Substitutions in an antibody Fv modelled against a Methylobacterium helix-turn-helix protein

The target is a helix-turn-helix domain-containing protein from Methylobacterium: MNPRPAPLLNTVAATQSRLGLGRTKVLALVKAQDLEAVKVGRRTLVTEASIERLVDRLPRVGAATTRISK

The starting Fv, numbered sequentially along each chain, is: VH: QVQLVQSGGGVVQPRRSLRLSCAASGFTFSDYEMHWVRQAPGKGLEWVAVIGRSGSYQYYADSVKGRFTVSRDNSKNTLYLQMNSLRAEDTSVYYCARANYVELDGLSFSIHFDTWGQGTLVTVSS VL: QPVLTQPPSASGSPGQRVTISCSGSSSNIGRNYMNWYQQLPGTAPKLLIYSNNKRPSGVPDRFSGSKSGTSASLAISGLQSEDEAVYYCAASENRNLGSVVFGGGTKLTVL

All structures and binding effects are computed with a model rather than measured.

1. The first mutant carries heavy N100->M and light L97->Y. N100, in CDR-H3, grazes target A64, T65 and T66, while L97, in CDR-L3, rests against target R53. The pair is expected to strengthen binding, and this mutant becomes the template, the best design so far and the basis for further substitutions. M100 lies against target A64, and Y97 adds a hydrogen bond to its contact with R53. Either could account for the gain.

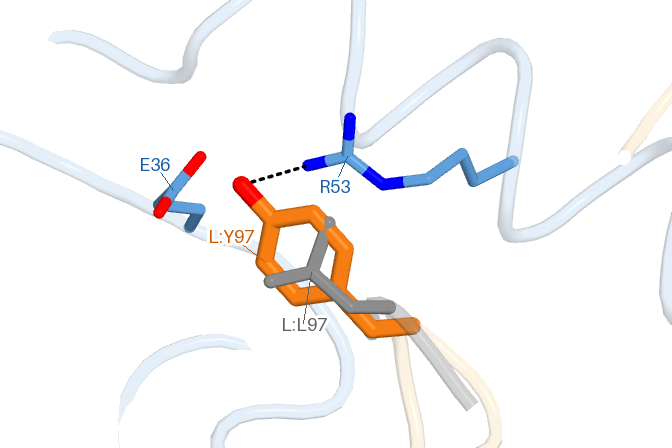
Light L97->Y beside target E36 and R53, with the old side chain gray, the new one orange and target residues blue. In every panel, a dashed line is a polar contact in that particular model; the discussion ignores those that don't recur across predictions.

2. Heavy S56->L and Y57->D alter CDR-H2, where S56 brushes target D56 and Y57 lies against target R53 and R57. Predicted affinity falls steeply, and the template is kept. The model cannot place the mutant reliably. Aspartate complements the arginines in charge, but probably cannot replace the broad surface of a ring.

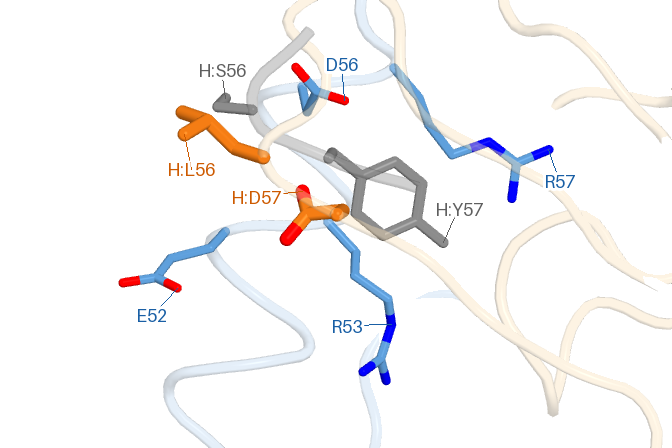
Heavy Y57->D and S56->L with target E52, R53, D56 and R57.

3. Light R95->W and Y97->R change CDR-L3. R95 forms a salt bridge with target D34 and hydrogen bonds to target A32 and, through backbone, R57; Y97 bonds to target R53. With both in place, the binder is predicted to bind far worse, and neither is kept. No dependable pose emerges. Tryptophan cannot form the salt bridge, and the new arginine may repel R53.

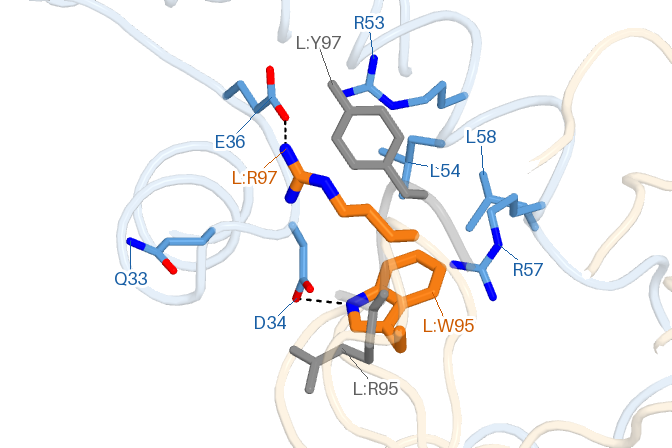
Light R95->W and Y97->R with target Q33, D34, E36, R53, L54, R57 and L58.

4. This mutant combines light N28->S and N96->Q. N28, in CDR-L1, hydrogen-bonds to target Q33, while N96 bonds to target R53 and the backbone of target D34 and S50. Predicted affinity is severely compromised, so the template stands. The binding geometry is uncertain. Glutamine retains the amide, but its extra length may misalign a closely fitted network, and serine may not reach Q33.

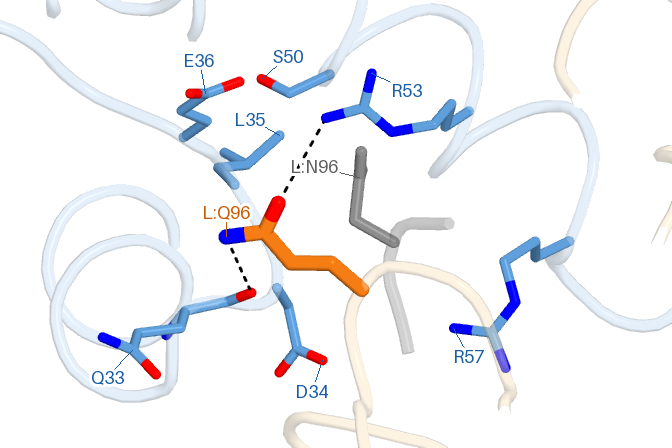
Light N96->Q among target Q33, D34, L35, E36, S50, R53 and R57.

5. Heavy Y57->M accompanies light R31->K, Y33->V and G98->L. Heavy Y57 covers target R53 and R57, light R31 meets target A32, light G98 skims target R57, and light Y33 has no persistent contact. The set is expected to weaken binding greatly and is discarded. There is no reliable pose to inspect. Losing the Y57 ring may matter, as may replacing a flexible glycine in CDR-L3.

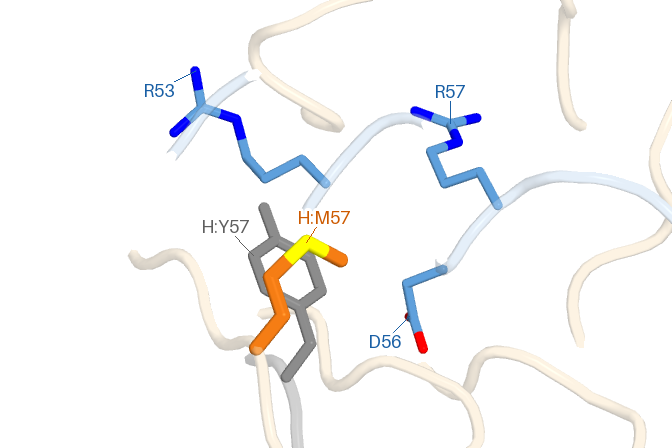
Heavy Y57->M with target R53, D56 and R57.

6. Heavy D31->Y, Y57->D and G106->N are joined by light G98->F. D31, in CDR-H1, contacts target R60 and A63, and Y57 contacts target R53 and R57. G106 and G98 lie at the edge of target K25 and R57, respectively. Predicted affinity drops sharply, leaving the template unchanged. The complex is not placed with confidence. Every mutant lacking heavy Y57 has fared poorly, which suggests a role for the ring, although none isolates it.

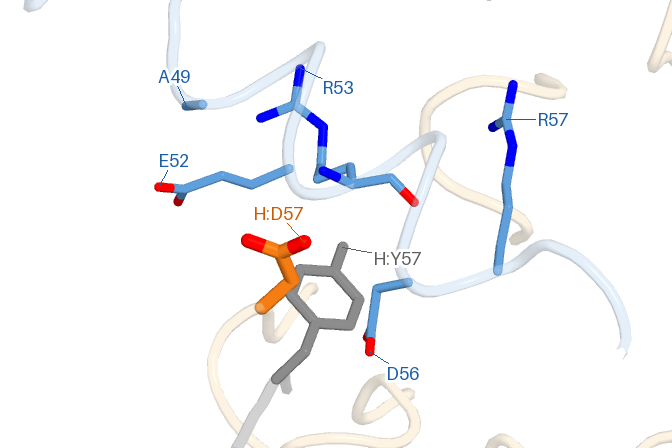
Heavy Y57->D with target A49, E52, R53, D56 and R57.

7. Heavy E33->Y, in CDR-H1, is paired with light S51->Y, in CDR-L2. E33 forms a salt bridge with target R57, whereas S51 makes no lasting contact. In the model, this binder binds the target much worse, and it is set aside. Its pose is unresolved. Replacing the charged partner of R57 with a bulky neutral ring is a plausible cause.

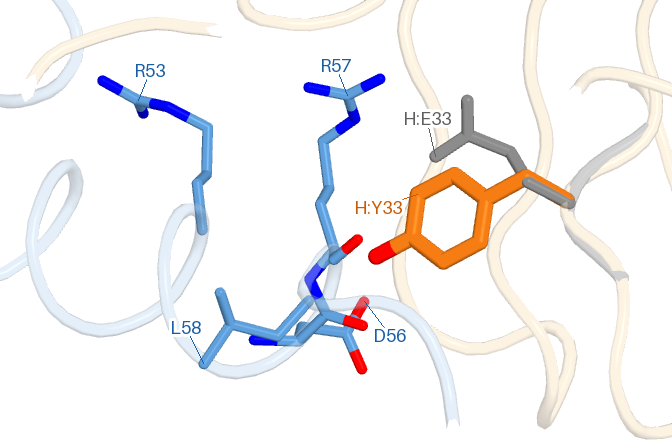
Heavy E33->Y overlaid on the template pose, with target R53, D56, R57 and L58.

8. Light S51->Y is now combined with heavy E103->H. S51 has no regular target partner, and E103, in CDR-H3, lightly contacts target T65, R67 and I68. Predicted affinity is compromised, and the template remains. No trustworthy pose results. Removing an acid near R67 could be unfavorable, but the light tyrosine, shared with the previous mutant, could equally be responsible.

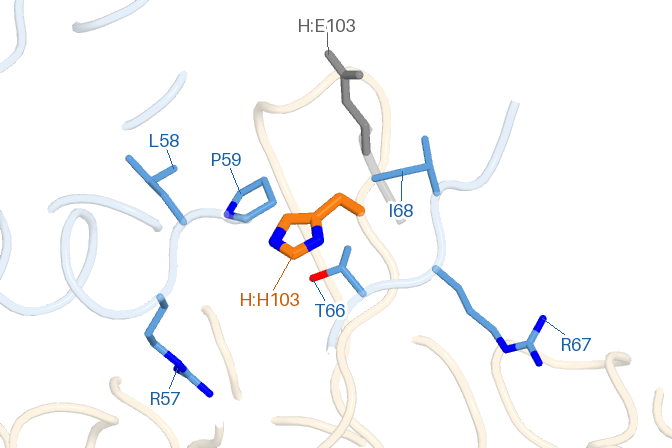
Heavy E103->H with target R57, L58, P59, T66, R67 and I68.

9. This mutant carries heavy G52->S, A99->G, Y101->W and V102->I. Y101 hydrogen-bonds to target R57 and lies against target P59 and A64. G52 grazes target D56, while A99 and V102 have no stable contacts. The expectation is weaker binding, and nothing is carried forward. The model gives no firm placement. Tryptophan lacks the tyrosine hydroxyl and needs more room, though the other substitutions may also reshape the loops.

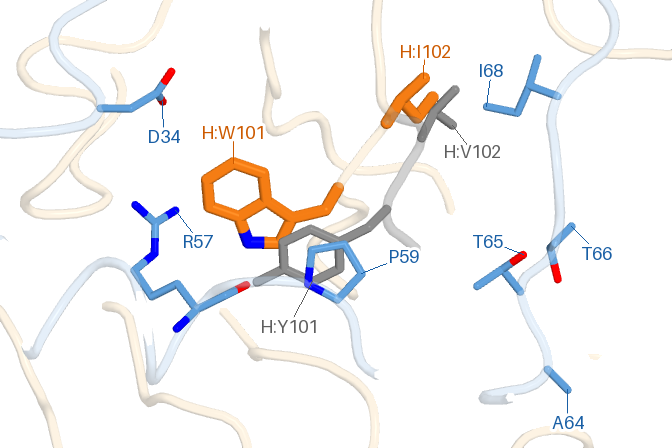
Heavy Y101->W and V102->I with target D34, R57, P59, A64, T65, T66 and I68.

10. Heavy E103->W alone replaces the glutamate that skirts target T65, R67 and I68. Predicted affinity falls, so E103 stays. W103 settles against target L58 and P59, and heavy Y32 and M100 gain contacts along the target's C-terminal segment. However, heavy D105 loses its salt bridge with target K25, heavy L107 leaves target L58, and heavy R53 leaves target R60. The large ring appears to gain its contacts by displacing more useful ones.

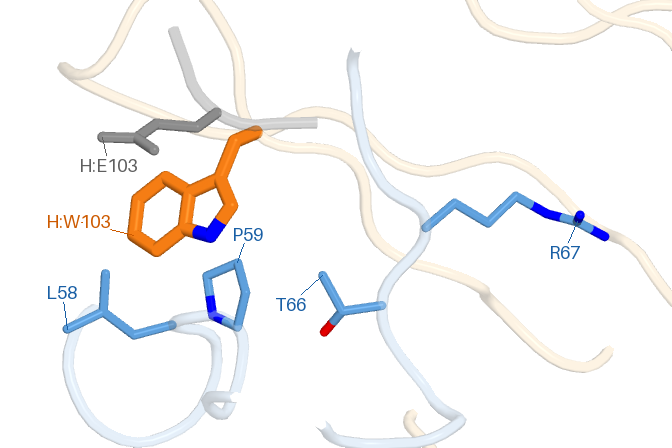
Heavy E103->W with target L58, P59, T66 and R67.

11. Heavy L107->P and F109->L accompany light N28->S and R95->K. L107 sits among target L21, L29, L54 and L58, and F109 covers target L58 and P59. N28 bonds to target Q33, and R95 engages target A32, D34 and R57. The binder is predicted to bind worse with these in place, and the template is retained. The pose is indeterminate. Smaller side chains probably cover the hydrophobic patch less well, and lysine offers fewer hydrogen-bond donors than arginine.

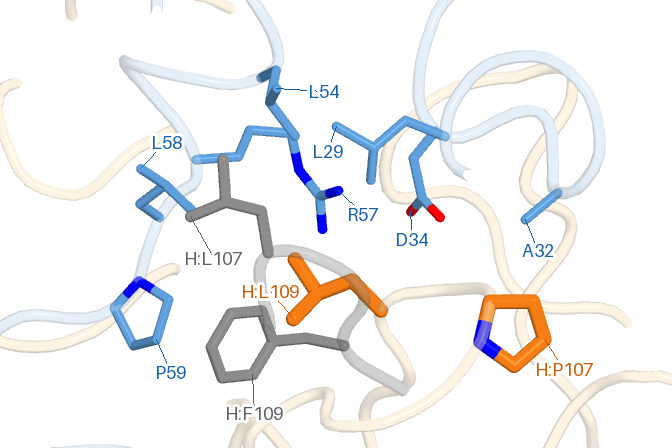
Heavy L107->P and F109->L overlaid on the template pose, with target L29, A32, D34, L54, R57, L58 and P59.

12. Heavy L107->T is combined with light N94->H. L107 occupies the target's leucine cluster, while N94 only brushes target Q33. Predicted affinity is heavily compromised, and both are dropped. No credible pose is obtained. A short, polar threonine is probably a poor fit among leucines, although the histidine may contribute.

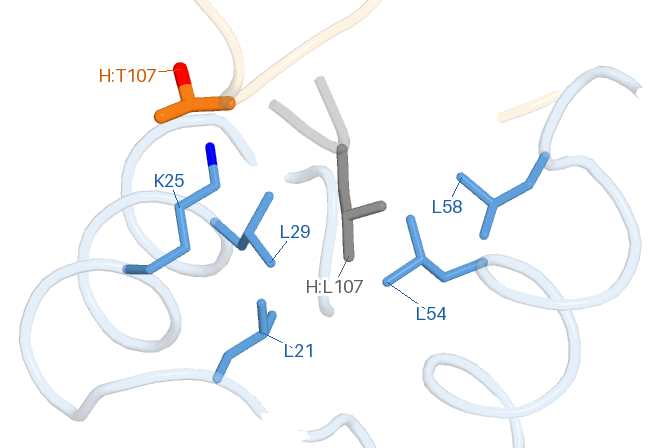
Heavy L107->T overlaid on the template pose, with target L21, K25, L29, L54 and L58.

13. Light Y97->F removes only the hydroxyl from the tyrosine that lies against and hydrogen-bonds to target R53. This is expected to weaken binding markedly, so Y97 is kept. The mutant has no well-defined pose. The hydroxyl seems important when a ring occupies this site. The starting leucine also lacks one, however, so the lost bond does not fully explain the size of the drop.

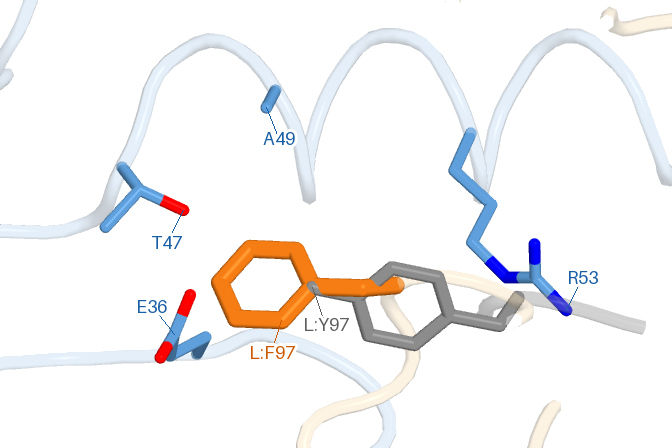
Light Y97->F with target E36, T47, A49 and R53.

14. Heavy G106->S and light R31->L replace a CDR-H3 glycine that skims target K25 and a CDR-L1 arginine that rests on target A32. Predicted affinity rises, and this mutant becomes the template. S106 makes a backbone hydrogen bond with target K25, and L31 lies against target Q33. Light N96 gains a backbone bond to Q33, while light R95 fits less closely against target D34. The new bonds may help, as may removing a positive charge near target K31.

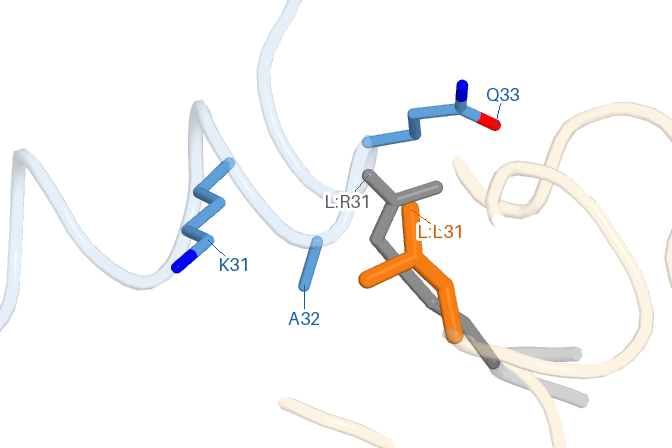
Light R31->L with target K31, A32 and Q33.

15. Heavy R53->Y, M100->N and D114->E are combined with light Y33->R. Heavy R53 bonds to the backbone of target D56 and L58 but lies against the like-charged target R60. M100 contacts target A63, while D114 and light Y33 have no consistent partners. This binder is predicted to bind better and is adopted as the template. Y53 stays against R60, the restored N100 and light R33 graze target A64 and I68, respectively, and E114 remains uninvolved. Heavy D31 reaches target G62 and heavy Y32 bonds to the A64 backbone, although the S106 bond disappears. Relief of repulsion with R60 is a likely, but not isolated, cause.

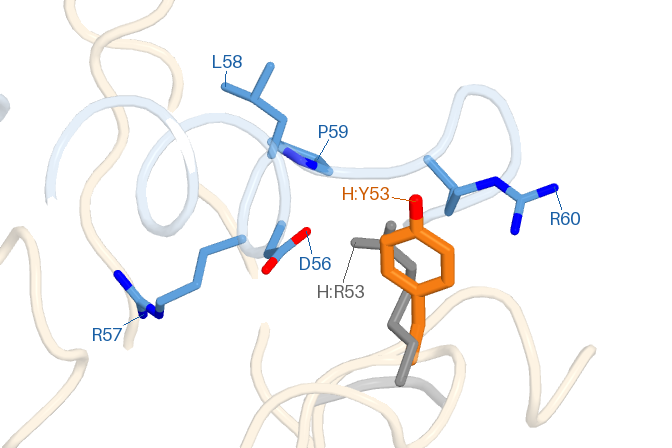
Heavy R53->Y with target D56, R57, L58, P59 and R60.

16. Heavy Y53->Q is paired with light N94->R. Y53 lies along target R60, and N94 lightly touches target Q33 and E36. Predicted affinity is strongly compromised, and the template holds. Q53 keeps the R60 contact and bonds to the target L58 backbone, while R94 forms a salt bridge with target D34. Yet light R95 loses its bond to target R57, and light N96 disengages from target S50. A second arginine at D34 may disturb the CDR-L3 network, and the lost ring may add to the cost.

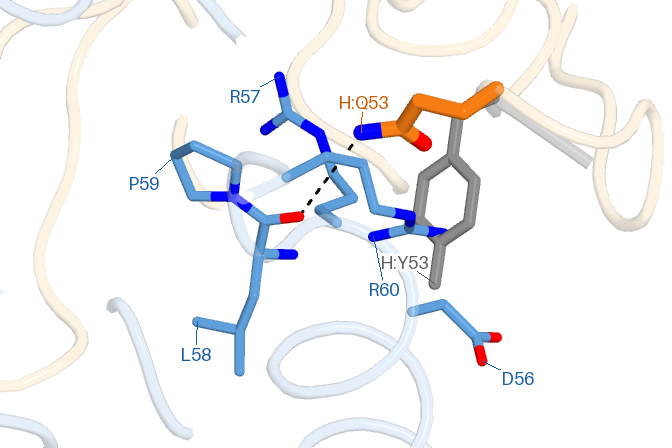
Heavy Y53->Q with target D56, R57, L58, P59 and R60.

17. Heavy I111->E replaces a CDR-H3 isoleucine in marginal contact with target R57. It is expected to strengthen binding and enters the template. E111 forms a salt bridge with R57. Heavy Y53 also gains contact with R57 and hydrogen bonds to the backbone of target R57 and L58, while heavy L107 slips off target L54. The gain probably comes from giving the arginine an acidic partner in place of a hydrophobic neighbor.

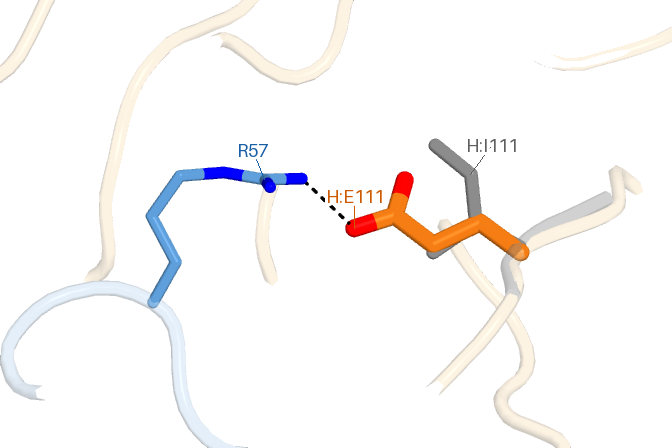
Heavy I111->E beside target R57.

18. Light N94->Y and N96->K alter CDR-L3. N94 borders target Q33 and E36, while N96 hydrogen-bonds to target D34, S50 and R53. Predicted affinity falls steeply, and neither is retained. The model finds no convincing pose. Lysine cannot reproduce the amide's bonding and brings positive charge near R53, although bulk at position 94 may also interfere.

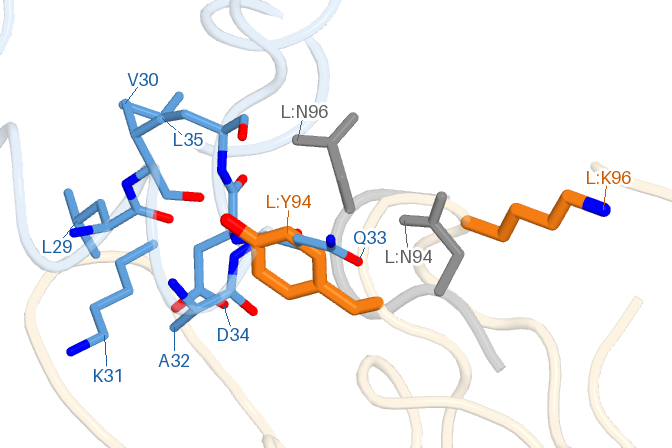
Light N96->K and N94->Y overlaid on the template pose, with target L29, V30, K31, A32, Q33, D34 and L35.

The best design overall is mutant 17, which has a confidently modelled interface and is predicted to bind far better than the start. It carries heavy R53->Y, G106->S, I111->E and D114->E, and light R31->L, Y33->R and L97->Y.

Its sequence is: VH: QVQLVQSGGGVVQPRRSLRLSCAASGFTFSDYEMHWVRQAPGKGLEWVAVIGYSGSYQYYADSVKGRFTVSRDNSKNTLYLQMNSLRAEDTSVYYCARANYVELDSLSFSEHFETWGQGTLVTVSS VL: QPVLTQPPSASGSPGQRVTISCSGSSSNIGLNRMNWYQQLPGTAPKLLIYSNNKRPSGVPDRFSGSKSGTSASLAISGLQSEDEAVYYCAASENRNYGSVVFGGGTKLTVL

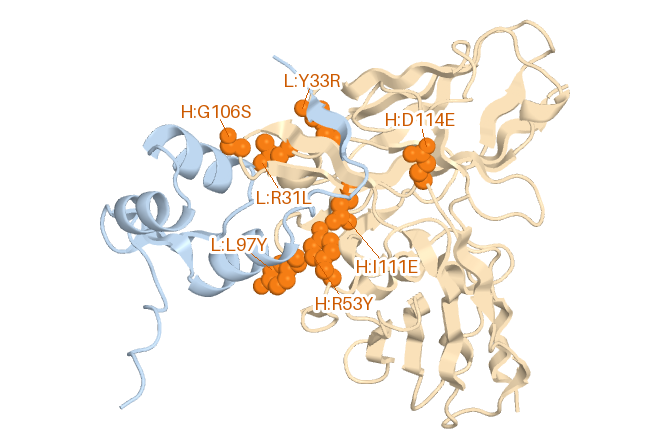
The final complex, with the target pale blue, the binder pale orange and side chains that differ from the start as orange spheres.

For this target, the predictions favor acids and tyrosines facing its basic residues. Heavy E33 and E111 pair with target R57, and heavy D105 with target K25. Heavy Y53 and Y57 and light Y97 lie along target R53, R57 and R60, with the Y97 hydroxyl apparently important. Target D34 and its surroundings suit an arginine at light 95 and a short amide at light 96.

The predictions also favor substantial hydrophobic side chains at heavy L107 and F109, covering target L19, L21, L58 and P59. Heavy Y101 and E103 pair backbone to backbone with target A64, T66 and I68, extending the interface along a strand.

They argue against a ring at heavy 103, phenylalanine at light 97 and an unpaired hydrophobic residue at heavy 111. On the weaker evidence of combined substitutions, they also disfavor positive charge beside target R53 or R60, removing heavy E33 or Y57, shrinking heavy L107 and altering light 94 to 96. New contacts appear to help only when the established network survives them.